The target was a ribosomal protein S18 acetylase RimI-like enzyme from Rhodospirillales: MQPATESAQPLIRTARASDAGGIARVHVESWVDAYAGLLPDAHLIRLRPQAQIASWDRRLASLAGRAGTLVAASEDEIVGFAHFGMSRDTQGHEESAGEVFMLYVATDWRDQGIGRSLLRHGFAALQLGGASGAEVWCLAENRAAIGFYQRLGGRRLPVARLERVGGADFPVIGYHWELPALQ

The starting design was a minibinder of 71 residues: SDRGLSRAELEGMTPEELERMIAWAEHLIRQLEEGRDVEKKRGFINLLRFQIAEMREVLREQRRERRGGFR

The site on the target was mostly helical, with nonpolar residues such as V28, V32, A36, L44 and I45 among the acidic E29, D33, D41, D108 and D111 and the basic R46 and R48. The binder's second helix lay against target V28, E29 and V32, its third helix reached from target V32 to I45, and its N-terminal loop and first helix met target R46. All the structures and binding effects that follow were predicted by computation, and none was measured.

We began with L5Y, in the binder's N-terminal loop, and this variant scored above the starting design. The leucine had rested against target R46, and the tyrosine did the same, so no new partner explained the gain. An aromatic ring can lie flat along an arginine and interact with its positive charge, which may have made it the better fit. L5Y was carried forward in the parent sequence, the best design so far and the basis for the next comparison.

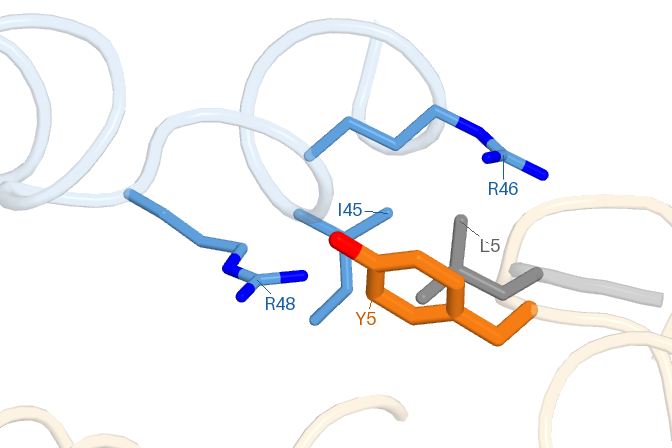
Binder L5Y is shown with target I45, R46 and R48, with the old side chain gray, the new one orange and the target residues blue. Here and below, any dashes link polar atoms that lie close in one sampled model; the discussion ignores those that don't recur across predictions.

The next variant, W24E/G69R, was predicted to bind far worse than the parent sequence. W24, in the binder's second helix, had covered target V28, E29 and P49, whereas binder G69, in the C-terminal tail, had no lasting contact. The variant could not be placed reliably on the target. Losing a broad ring and putting an acid beside target E29 seemed the likelier cause, although the mutations were not separated. Neither was kept.

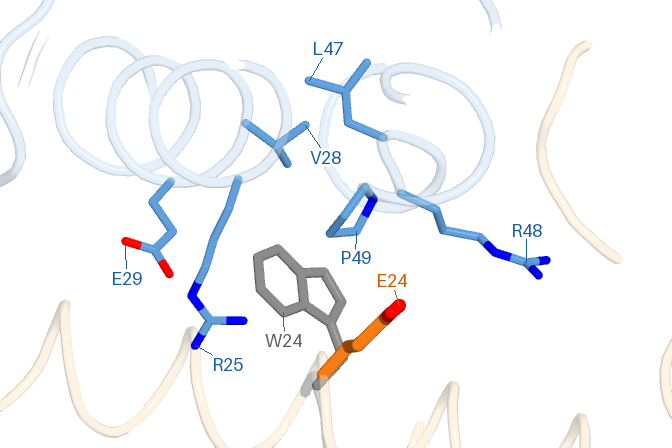
W24E is overlaid on the earlier design's pose, near target V28, E29 and P49.

F44Y, in the third helix, scored below the parent sequence. The phenylalanine had nestled among target V32, A36, D41, L44 and I45. The tyrosine hydrogen-bonded to the backbone of target L44, and its own backbone bonded to target D41, but it lost touch with A36, and binder L28 came away from target V32. Perhaps the hydroxyl was awkward to accommodate on this largely nonpolar surface. The binder kept F44.

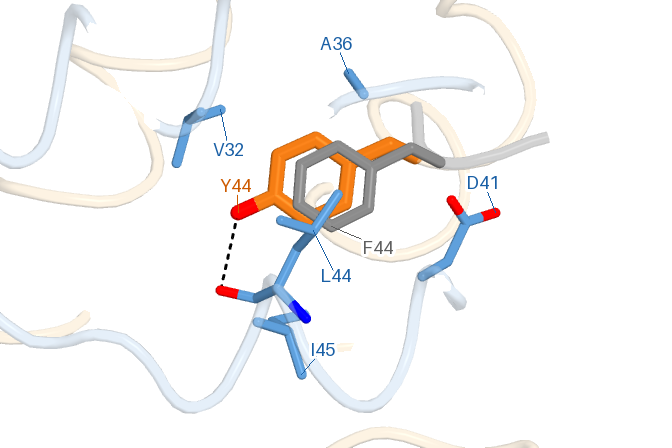
F44Y is shown among target V32, A36, D41, L44 and I45.

With L32P, in the second helix, affinity was expected to fall sharply. The leucine had made a hydrophobic contact with target V32, and with proline no dependable binding arrangement emerged. Proline lacks the amide hydrogen needed for a helical hydrogen bond, so it probably disturbed the helix as well as removing the leucine's surface. The mutation was dropped.

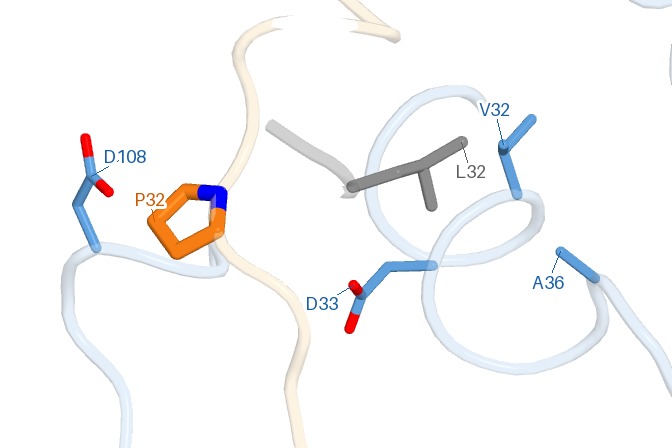
L32P is superimposed on the earlier design's pose, with target V32, D33, A36 and D108.

Then came L47S, in the binder's third helix, which was predicted to bind better. In the parent sequence, the leucine had leaned on target D41 and I45. Serine gave up I45 but stayed against D41 and formed a hydrogen bond to it. A small hydroxyl-bearing side chain was plausibly a better neighbour for that carboxylate than a hydrocarbon that screened it from water. The parent sequence now carried L5Y/L47S.

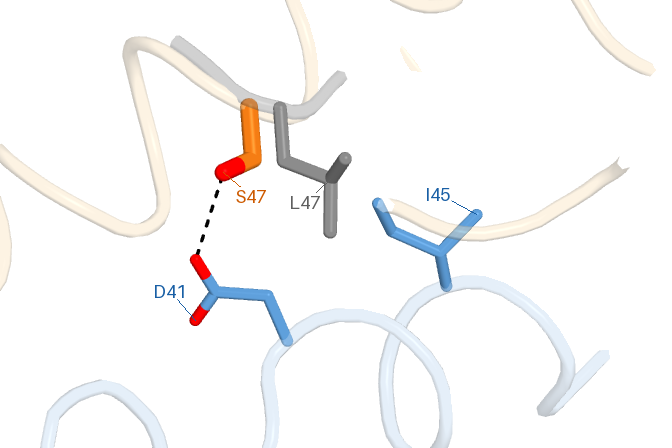
Binder L47S appears beside target D41 and I45.

Back in the N-terminal loop, Y5A scored far below this parent sequence. By this stage the tyrosine lay against both target I45 and R46, and trimming it to a methyl group left the binder's position uncertain. Together with the earlier preference for tyrosine over leucine, this suggested that the loop relied on a large side chain to hold it against the target. Y5 stayed.

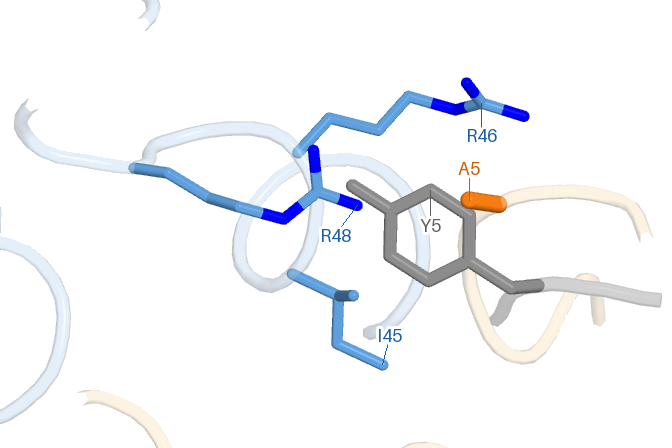
Y5A is shown with target I45, R46 and R48.

The pair Q31K/K41H was expected to reduce affinity. In the second helix, binder Q31 had touched target E29, and the lysine instead formed a salt bridge with target D108. In the third helix, binder K41 had made a salt bridge with target D33. Histidine replaced it with a hydrogen bond, while preserving the bond to the D33 backbone and the contact with target A36. The new ion pair may have been worth less than the old one, but either mutation could have been responsible, and both were set aside.

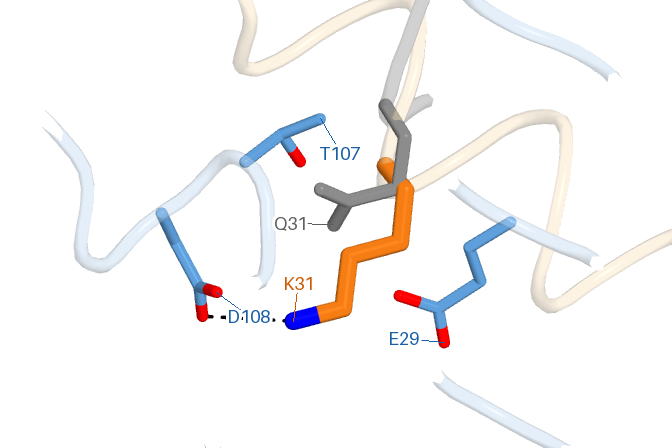
Q31K is shown near target E29, T107 and D108.

R3A/G4F changed adjacent residues in the N-terminal loop and was predicted to bind much worse. Binder R3 had only grazed target A42 and I45, while the backbone of binder G4 had hydrogen-bonded to target R46. The variant had no well-defined place on the target. Glycine allows backbone angles that other residues adopt poorly, so phenylalanine may have reshaped the loop, though the loss of arginine could also have mattered. The parent sequence was unchanged.

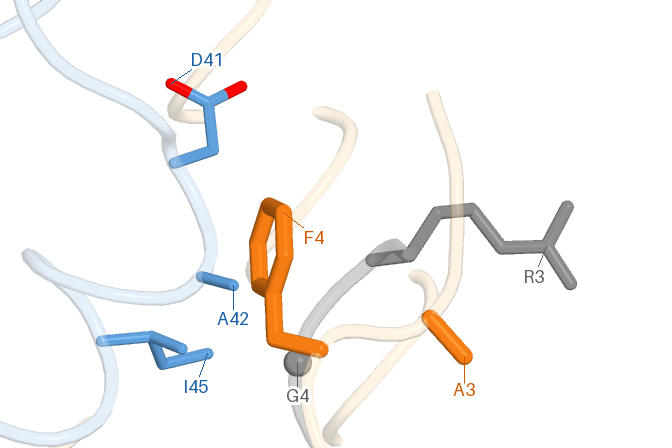
R3A/G4F appears with target D41, A42 and I45.

E34A, in the second helix, scored about level with the parent sequence. The glutamate had sat near target D108, another negative charge, and alanine made no consistent contact. Removing a repulsion can help in principle, but this one may have been mild, as it often is when water screens the charges. The mutation was not carried forward.

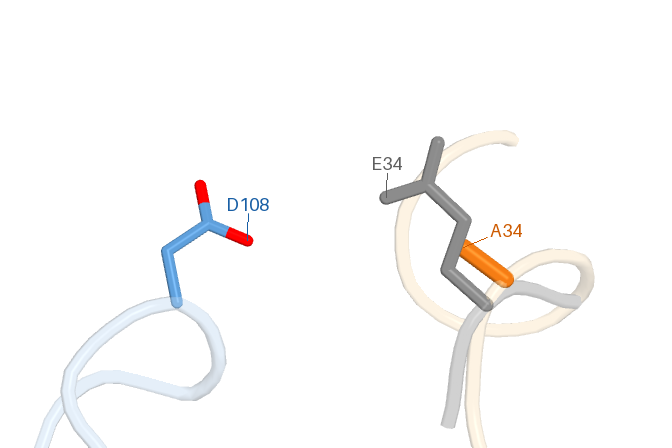
E34A is shown opposite target D108.

F44Y was then tried in the parent sequence containing L47S, and it was again predicted to bind worse. This time tyrosine retained all of phenylalanine's partners, target V32, A36, D41, L44 and I45, and made no hydrogen bond to the target. Lost contacts therefore could not explain both results. A cost for partly burying the hydroxyl would fit both, and the binder again kept phenylalanine.

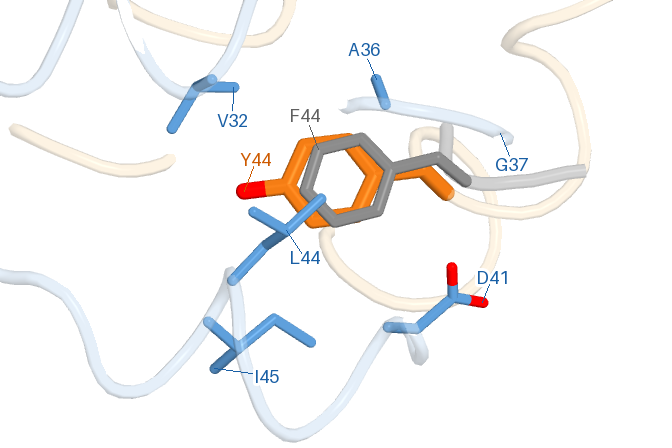
F44Y is shown with target V32, A36, G37, D41, L44 and I45.

For R3F/Y5Q, in the N-terminal loop, the prediction was a large reduction in affinity. The parent's R3 had lightly touched target A42 and I45, and its Y5 had covered target I45 and R46, but the variant's complex was too uncertain to interpret. Exchanging the ring for a flexible, polar glutamine may have removed the same support as Y5A did, although a contribution from R3F could not be excluded. Both mutations were discarded.

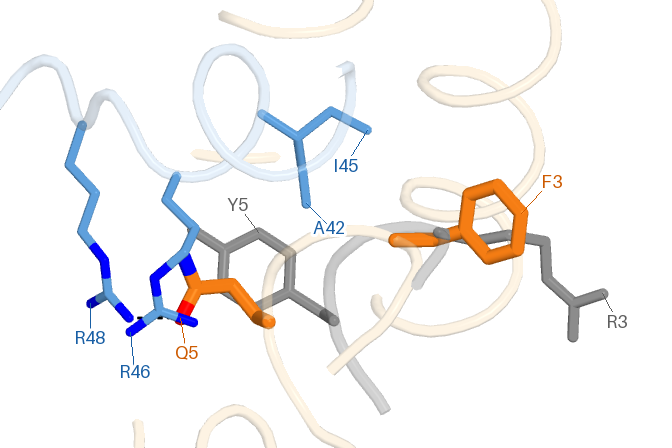
R3F/Y5Q is shown beside target A42, I45, R46 and R48.

R3W/E17D scored below the parent sequence. In the loop, tryptophan merely skimmed target D41, A42 and I45, much as arginine had skimmed the latter two. In the second helix, binder E17 had lacked a regular partner, and aspartate gained a salt bridge with target R48. These contacts did not explain the decline, and neither mutation was retained.

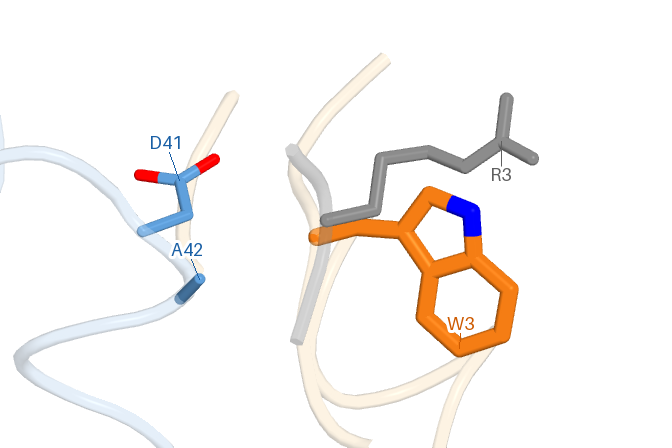
R3W appears near target D41 and A42.

R20E/E34L, both in the second helix, was expected to enhance affinity. Binder position 20 only brushed target Q50, whether as arginine or glutamate. At position 34, leucine removed the negative charge near target D108 and made glancing contact with target T107 and D108. Nearby, binder R36 gained a contact with target A144.

Since E34A had made little difference, removing that charge was probably not the whole explanation. Leucine's extra surface or the charge reversal at position 20 may have helped, but neither was tested alone. Both mutations joined L5Y/L47S in the parent sequence.

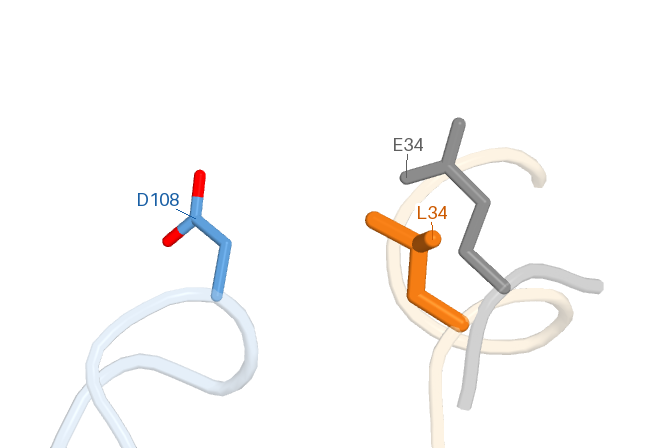
E34L is shown alongside target D108.

Q31L, in the same helix, left predicted binding essentially unchanged. The glutamine had rested on target E29 and T107 and hydrogen-bonded to the backbone of target D108. Leucine kept the packing and lost the bond. Elsewhere, binder H27 settled against target E29, while binder L32 lost contact with target D33 and binder R36 with target A144. These shifts may have balanced out, or each may have mattered little. Q31 remained.

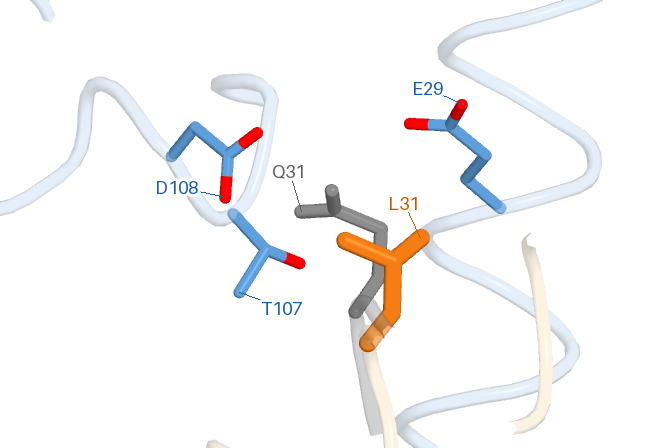
Q31L is shown with target E29, T107 and D108.

L48D, in the third helix, scored far below the parent sequence. The leucine had sat against target I45, and with aspartate there was no trustworthy model of the complex. Target I45 was also contacted by binder Y5, F44 and Q51, so the mutation probably put a charge in a sheltered, nonpolar spot. Aspartate's low tendency to form helices may have added to the cost. The binder kept L48.

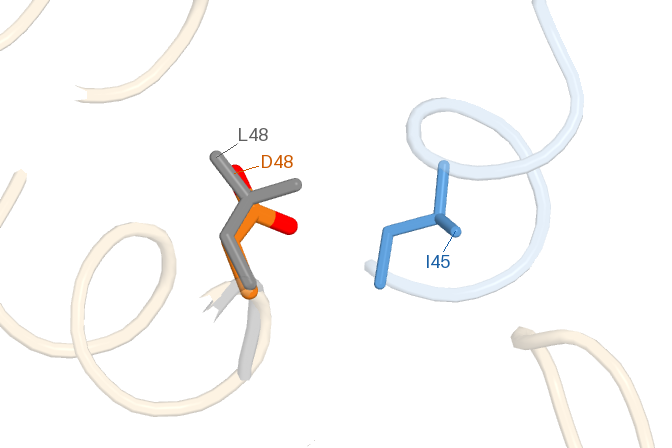
L48D is overlaid on the earlier design's pose, next to target I45.

The best design overall carried L5Y/R20E/E34L/L47S. It was predicted to bind far better than the starting design, and its interface was modelled with confidence.

Its sequence was: SDRGYSRAELEGMTPEELEEMIAWAEHLIRQLELGRDVEKKRGFINSLRFQIAEMREVLREQRRERRGGFR

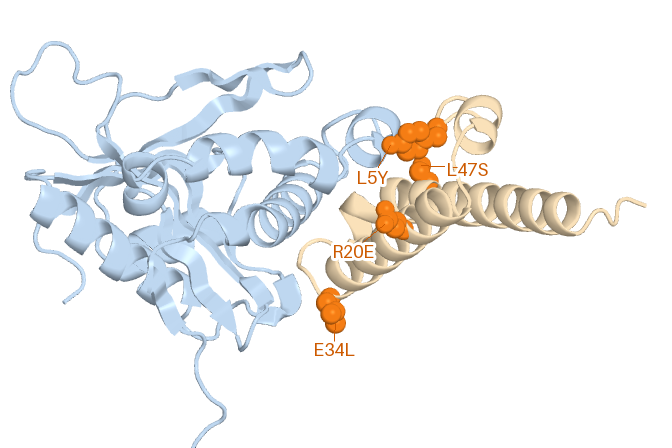
The final complex is shown with the target pale blue, the binder pale orange and the side chains of L5Y/R20E/E34L/L47S as orange spheres.

So what did this target want from a binder? The predictions favored a hydrophobic core, with binder W24 over target V28 and P49, binder L28 and L32 against target V32, binder F44 spanning target V32 to I45, and binder L48 against target I45. Phenylalanine was preferred to tyrosine at position 44. In the N-terminal loop, they favored a large aromatic residue at position 5, where tyrosine covered target I45 and R46, next to a glycine whose backbone bonded to R46.

Around that core, the favored design met the target's charges with polar partners. Binder S47 hydrogen-bonded to target D41, and binder K41, R36 and E9 formed salt bridges with target D33, D111 and R46, respectively, although none of those bridges was tested alone. Binder E20 and L34 were favored as a pair, and position 31 accepted either glutamine or leucine.

The predictions argued against proline at binder position 32, a small residue at position 5 and an acid at position 48. Less directly, from paired mutations, they also argued against an acid at position 24 and bulk at position 4. An added hydrogen bond or salt bridge was no guarantee of better predicted binding, and the variants that came out ahead kept the hydrophobic core intact while adjusting its edges.